Single substitutions in a nanobody designed against glycinamide ribonucleotide synthetase

The target was glycinamide ribonucleotide synthetase from Candidatus Portnoybacteria, possibly a single domain of the enzyme.

Target sequence: MALEGKLDIAQIEWDERPALSVVMASDGYPGSYIKGFPISGINDAEKIGAFIFHAGTKKDEKGNTITDGGRVLGITALGNYLKEAREIAYTAVKKISWKGCFHRTDIGLEE

Starting nanobody, numbered sequentially along the chain: DVQLVESGGGLVQPGGSLRLSCAASESIASILALAWYRQGPGEQRELVAVILGRSRTIYADSVKGRFTISRDNAKNMVYLLMSNLRPEDTAVYYCNRGNVEPWGQGTQVTVSS

The two are predicted to dock like this:
């Protein structure tokens, strides 16, 4: 890193770029919740440019993705600044749905 | 467009290790996100790991602690070091810039006793 610090006026600091992660969870988590709801929109969310990580999911007998845990999906987005990352992440979240889907709406707004 | 070619798959026993490689046709130094995906039999392709920038990594819960993604910009390579492999890790593994066409042919990993 120090040797690369000779890059003069236009240093790009990719490691410092904001990333925002939103957890999509089952209604009632961390308490009691129901599993087995079909999830839609994962592919559409990926097309927004978000990275979708599975946690509490599984396949049903027809191959559809269904909920299988409290923490269901993690949605991660990158931006040049926090507002951009937040916009991408929540746009992706809006593409995803299942019965009882829960997520925080204030990630990246807090101080 | 950058072409990404996967290799290093094979047959391995449970508990074993493999290192997958992804060779890029062009420099990856300016590519922000590089990722590994996998697709098991009859399943949809799912994200396994992503490396963001030089060193920030994020993993699917099912592989956390067992898999390590890395990149070598000088060699234009992305790697996935897989350890403590399980039968459920059996899949075709793909390298990609974040669900962007085209996809490579992938590399098959089979974990069985």
């Amino acid at each position: 890193m120090a040797l690369e610090g000779k890059l003069d006026i236009a240093q790009i600091e990719w490691d410092e770029r904001p990333a925002l992660s939103v957890v999509m969870a089952s209604d009632g988590y961390p308490g009691s919740y129901i599993k087995g709801f079909p999830i839609s929109g994962i592919n559409d969310a990926e097309k927004i440019g978000a990275f979708i990580f599975h946690a509490g999911t599984k396949k049903d007998e027809k191959g559809n993705t269904i909920t299988d845990g409290g923490r269901v999906l993690g949605i991660t987005a990158l931006g040049n600044y926090l507002k951009e990352a937040r916009e991408i992440a929540y746009t992706a979240v809006k593409k995803i749905s299942w019965k009882g889907c829960f997520h925080r709406t204030d990630i990246g707004l807090e101080e | 467009d950058v072409q990404l070619v996967e290799s290093g798959g094979g047959l391995v026993q449970p508990g074993g290790s493999l290192r997958l490689s992804c060779a890029a046709s062009e420099s990856i130094a300016s590519i922000l996100a590089l990722a590994w995906y996998r697709q098991g039999p009859g399943e949809q392709r799912e994200l396994v790991a992503v490396i963001l920038g030089r060193s920030r990594t994020i993993y699917a819960d099912s592989v956390k602690g067992r898999f390590t993604i890395s990149r070598d910009n000088a060699k234009n390579m992305v790697y996935l070091l897989m350890s403590n492999l399980r039968p459920e890790d059996t899949a075709v593994y793909y390298c990609n810039r974040g669900n962007v066409e085209p996809w490579g042919q992938g590399t098959q990993v089979t974990v069985s006793s």

All structures and binding effects described here were computed, and none was measured experimentally.

The first round changed Leu52 to Met in the binder's CDR2, and the variant was predicted to be on par with the incumbent, at this point the starting design. Leucine had packed against Leu78 on a strand of the target, and methionine did the same. The two side chains are nonpolar and similar in size, which probably made them interchangeable here. Leu52 was retained.

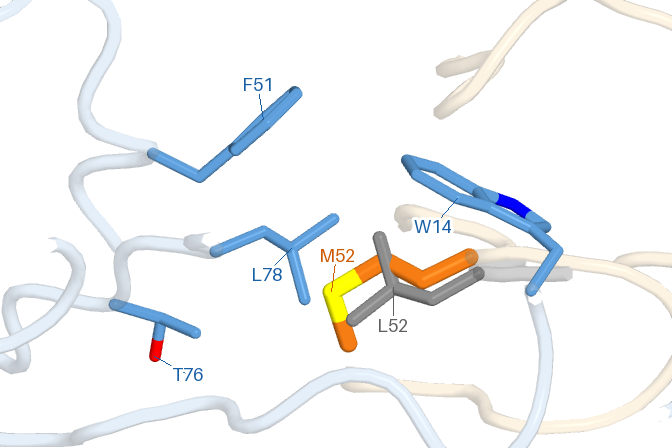
Leu52 to Met near target Trp14, Phe51, Thr76 and Leu78, with the old side chain in gray, the new one in orange and target residues in blue. Each close-up shows one of several predicted models, with close polar atoms joined by dashes; the description keeps to bonds found in a majority of the models.

The next round changed Gly53 to Trp, also in CDR2, and the computed verdict was an equivalent binder. Glycine had only grazed the target's Asp15, whereas tryptophan lay against both Asp15 and Arg17. There was evidently room for a large ring, but covering these charged residues brought no apparent benefit, and the glycine stayed.

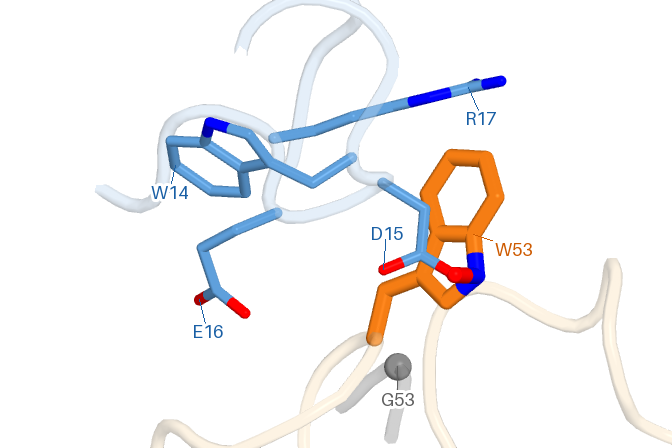
Gly53 to Trp beside target Trp14, Asp15, Glu16 and Arg17.

With Arg56 to Lys in CDR2, the predicted interaction with the target was essentially unaffected. Arginine had made marginal contact with target Arg17 and Ala19, and lysine kept only the touch on Ala19. Elsewhere, binder Leu32 gained contact with target Asp15, while binder Asn99 no longer rested on target Glu46. The substitution conserved the charge at a lightly engaged position, which may explain its neutrality, and it was not adopted.

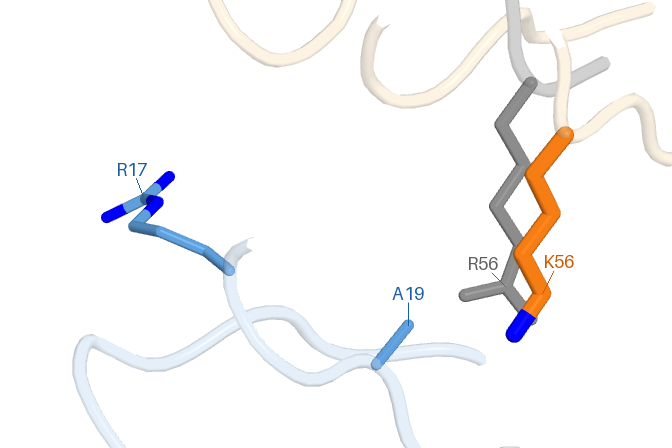
Arg56 to Lys beside target Arg17 and Ala19.

Ile58 to Trp, further along CDR2, diminished the predicted binding. Isoleucine had sat against Phe53 and Thr76 on the target's strands. The tryptophan variant could not be placed on the target with confidence, so its contacts were unknown. A rigid double ring may have been too bulky for the space, and Ile58 was kept.

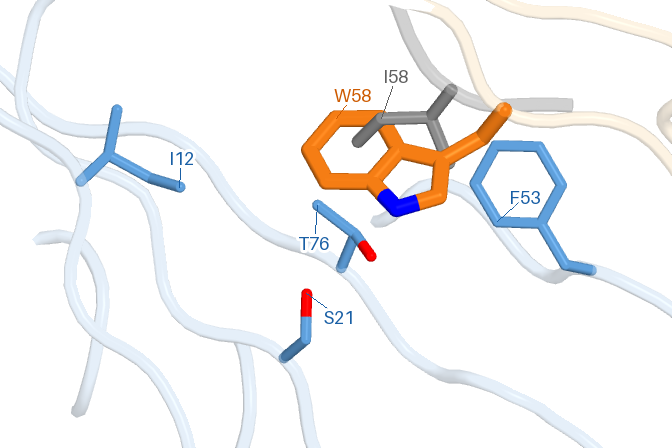
Ile58 to Trp with target Ile12, Ser21, Phe53 and Thr76.

The binder carrying Asn99 to Asp in CDR3 was predicted to underperform the incumbent by a large margin. Asparagine had lain against Glu46 in a target helix, and no reliable bound arrangement emerged for the variant. Aspartate has nearly the same shape as asparagine but carries a negative charge, so repulsion from the glutamate was a plausible cause. The substitution was rejected.

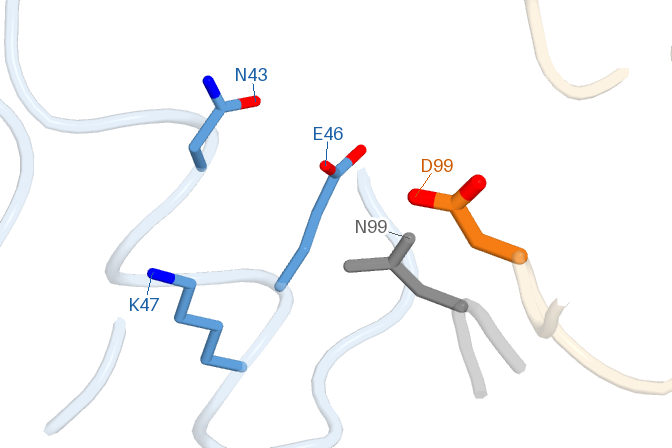
Asn99 to Asp near target Asn43, Glu46 and Lys47.

After Ser30 to Met in CDR1, the binder's modelled hold on the target was about the same. Neither side chain made steady contact with the target, so the added nonpolar surface apparently had nothing to cover. At other positions, binder Lys64 came close to the like-charged target Arg71, and binder Asn99 lost its packing on target Glu46. The serine was left in place.

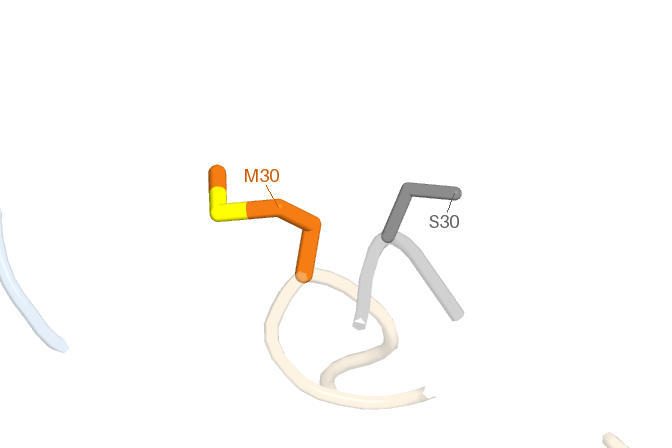
Ser30 to Met, with no target residue close enough to be drawn.

Gly53 to Asp gave a binder predicted to be looser than the incumbent. The glycine had been just within reach of target Asp15, and the variant yielded no dependable model of the complex. Since the much larger tryptophan had been tolerated at this position, charge was a likelier explanation than size: the new carboxylate would have been near the target's acidic Asp15 and Glu16. Gly53 was again retained.

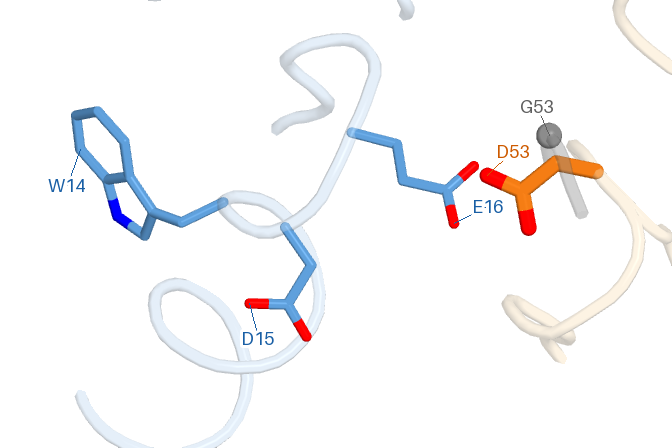
Gly53 to Asp beside target Trp14, Asp15 and Glu16.

For Arg54 to Thr in CDR2, the prediction was a binder equivalent to the incumbent. Arginine had packed against target Asp15 and formed a salt bridge with it. Threonine lost both contacts but made a backbone hydrogen bond to the same residue. Either that bond compensated or the salt bridge had contributed little, as is common for ion pairs exposed to water. The incumbent was unchanged.

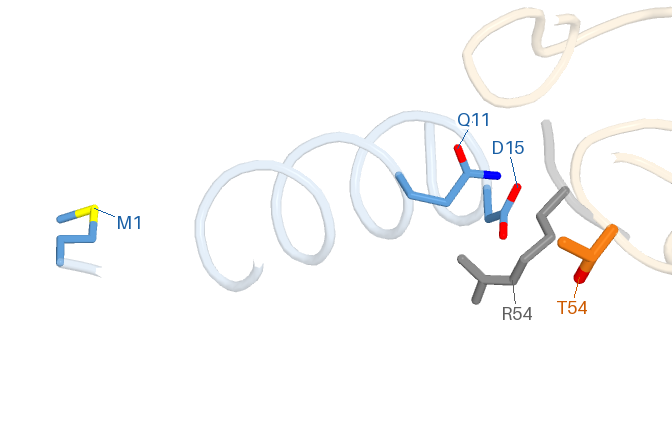
Arg54 to Thr with target Met1, Gln11 and Asp15.

Under Arg54 to Lys, the computed interaction was likewise unaffected. Although lysine kept the positive charge, it did not reproduce the salt bridge and instead made a backbone hydrogen bond to target Asp15, as threonine had. The packing of binder Asn99 on target Glu46 also lapsed. Together, the two variants suggested that side-chain identity mattered little at position 54, and the arginine remained.

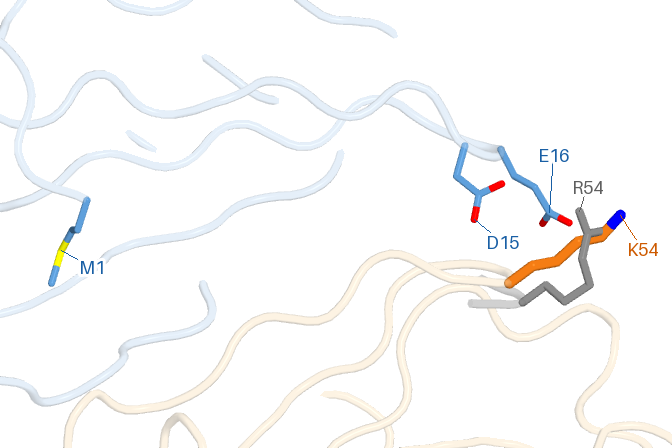
Arg54 to Lys with target Met1, Asp15 and Glu16.

Ala35 to Gly, at the end of CDR1, preserved the predicted binding. The alanine methyl group had only brushed target Phe51, and glycine made no consistent contact. Binder Asn99 again lost its packing on target Glu46. The methyl group seemed to add little to the interface, but removing it offered no advantage, so Ala35 stayed.

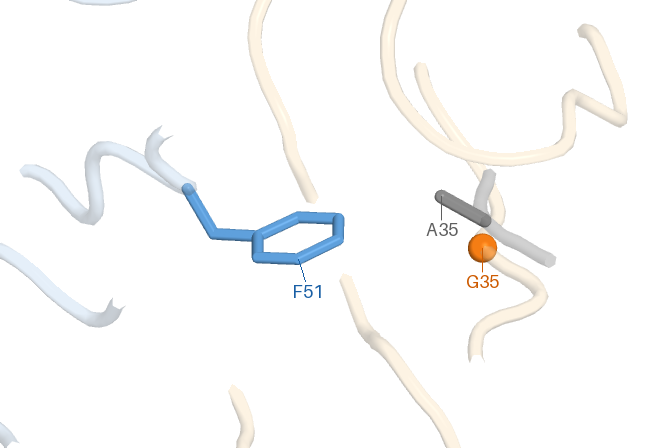
Ala35 to Gly near target Phe51.

The binder with Leu32 to Trp in CDR1 was predicted to outbind the incumbent. Leucine had contacted target Trp14, Arg17 and Leu78. Tryptophan kept Arg17 and Leu78, gave up Trp14 and reached Gly79 in the loop following the strand. Its broad, flat ring probably covered this surface more fully, since glycine leaves the backbone accessible and arginine packs well against aromatic faces. The gain came even though binder Asn99 eased away from target Glu46. This variant became the incumbent.

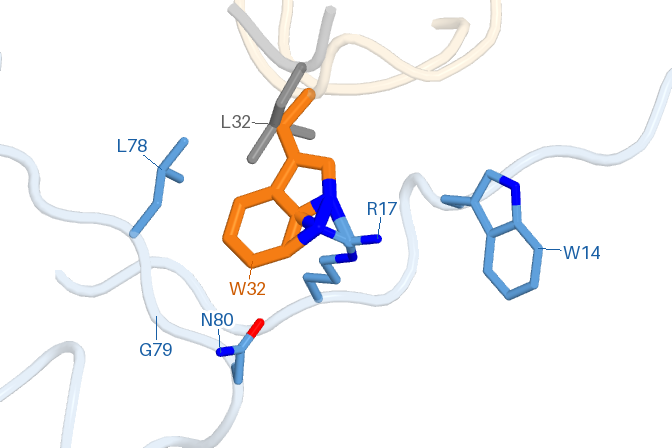
Leu32 to Trp with target Trp14, Arg17, Leu78, Gly79 and Asn80.

On the Trp32 background, Leu52 to Phe left the predicted hold on the target about where it was. Leucine had packed only on target Leu78, while phenylalanine also reached Phe51 and Thr76. The contacts did not explain why this wider coverage brought no gain. Position 52 had now accepted three nonpolar side chains with no clear preference, and leucine was kept.

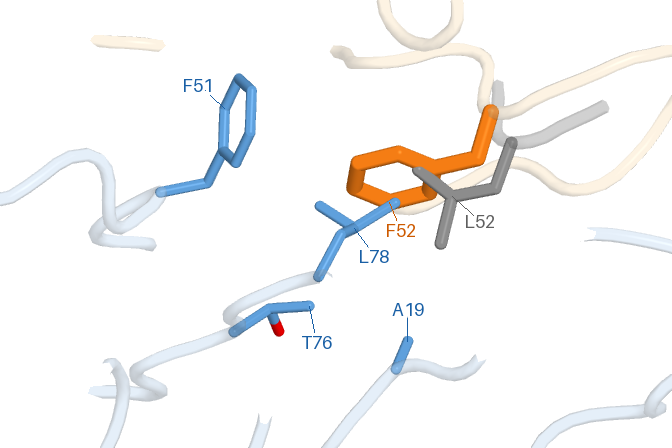
Leu52 to Phe with target Ala19, Phe51, Thr76 and Leu78.

Asn99 to Arg produced a binder computed to be on par with the incumbent. In the Trp32 design, the asparagine made only glancing contact with target Glu46 and Lys47. Arginine packed against Glu46 and formed a salt bridge with it. The cost of removing water from the charges, or the nearness of the positive Lys47, may have offset that pairing. The substitution was not carried forward.

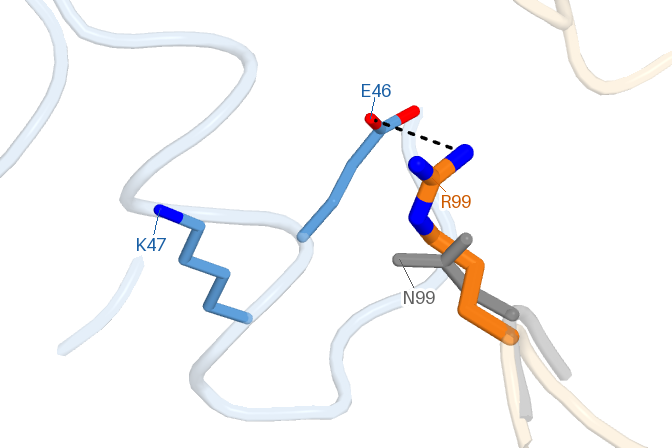
Asn99 to Arg beside target Glu46 and Lys47.

For Asn99 to Leu, the computed verdict was an impaired binder. Leucine packed on target Glu46, where asparagine had only skimmed Glu46 and Lys47, but a hydrocarbon side chain can shield a carboxylate from water without offering it a hydrogen bond. Taken with the aspartate and arginine results, this suggested that position 99 needed a polar group compatible with a negative neighbor. Asn99 was retained.

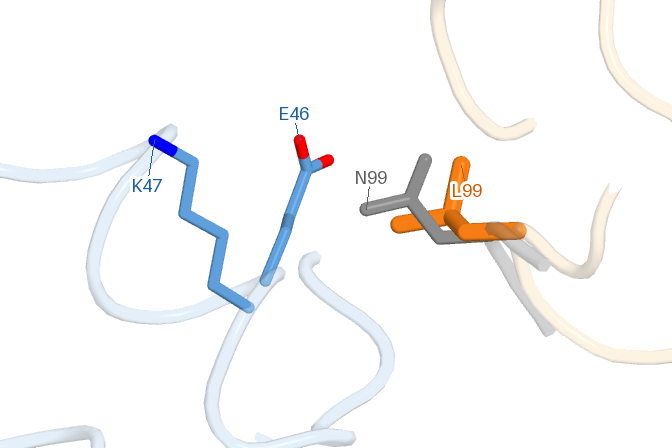
Asn99 to Leu beside target Glu46 and Lys47.

With Ile58 to Met, the predicted interaction with the target became more favorable. Methionine packed on the same target residues as isoleucine, Phe53 and Thr76, and binder Arg56 gained a hydrogen bond to the backbone of target Arg17. A slender, flexible chain may have fitted this surface better than branched isoleucine or bulky tryptophan, allowing CDR2 to settle against the target. The effects of the packing and the new bond could not be separated. Met58 joined Trp32 in the incumbent.

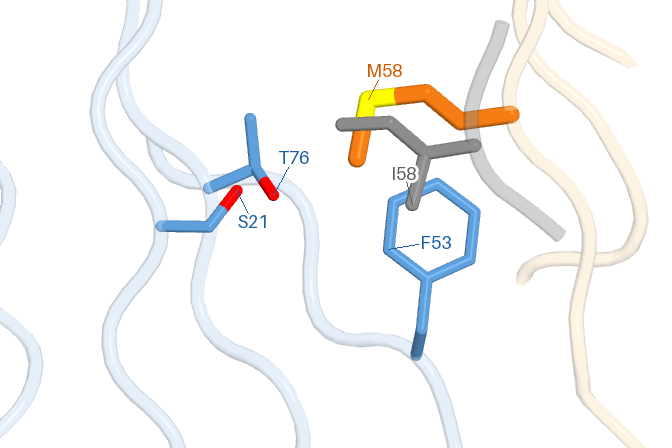
Ile58 to Met with target Ser21, Phe53 and Thr76.

Val50 to Leu, at the start of CDR2, enhanced the predicted binding. Both side chains lay against target Phe51 and Phe53, and leucine, longer by one carbon, probably filled the space against these rings more completely. Binder Lys64 was also no longer close to target Arg71, which may have relieved some repulsion. Leu50 was adopted.

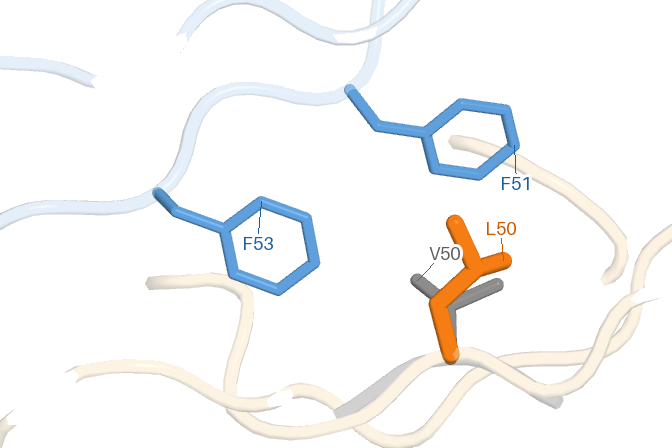
Val50 to Leu against target Phe51 and Phe53.

The best design overall combined Leu32 to Trp, Ile58 to Met and Val50 to Leu. It was predicted to bind far better than the starting nanobody, although confidence in its modelled interface was only moderate.

Final sequence: DVQLVESGGGLVQPGGSLRLSCAASESIASIWALAWYRQGPGEQRELVALILGRSRTMYADSVKGRFTISRDNAKNMVYLLMSNLRPEDTAVYYCNRGNVEPWGQGTQVTVSS

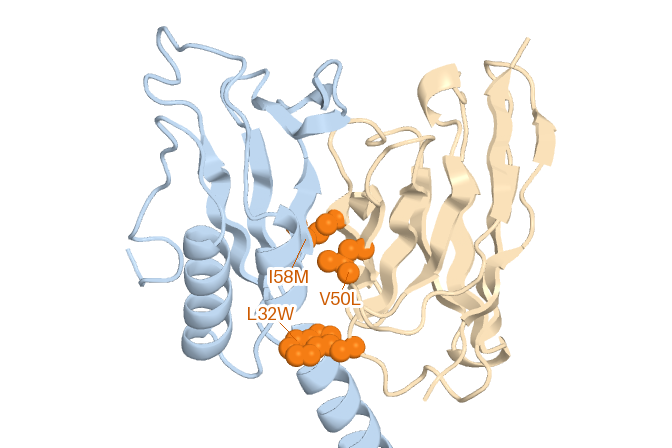
The whole final complex, with the target in pale blue, the binder in pale orange and the side chains that differ from the start as orange spheres.

The predictions favored close nonpolar packing on the target's strands. Target Phe51 was covered by binder Ala33, Leu47 and Leu50, and target Phe53 by Leu47, Leu50 and Met58, the last of which also met Thr76. The preferred side chains were leucine at binder position 50, flexible methionine at 58 and a broad tryptophan ring at 32, lying over target Arg17, Leu78 and Gly79. Position 52, against target Leu78, was served equally by leucine, methionine or phenylalanine.

Around this core, the predictions favored compatible polar groups but did not reward the salt bridges examined at binder positions 54 and 99. In the final model, binder Arg54 and Arg56 made backbone hydrogen bonds with the target at Asp15 and Arg17, and binder Asp61 paired with target Arg71, a contact that was never varied. Asparagine or arginine suited position 99, next to target Glu46. The choices disfavored by the predictions were tryptophan at binder position 58, leucine at 99, and aspartate near the target's acidic residues, at 53 and above all at 99.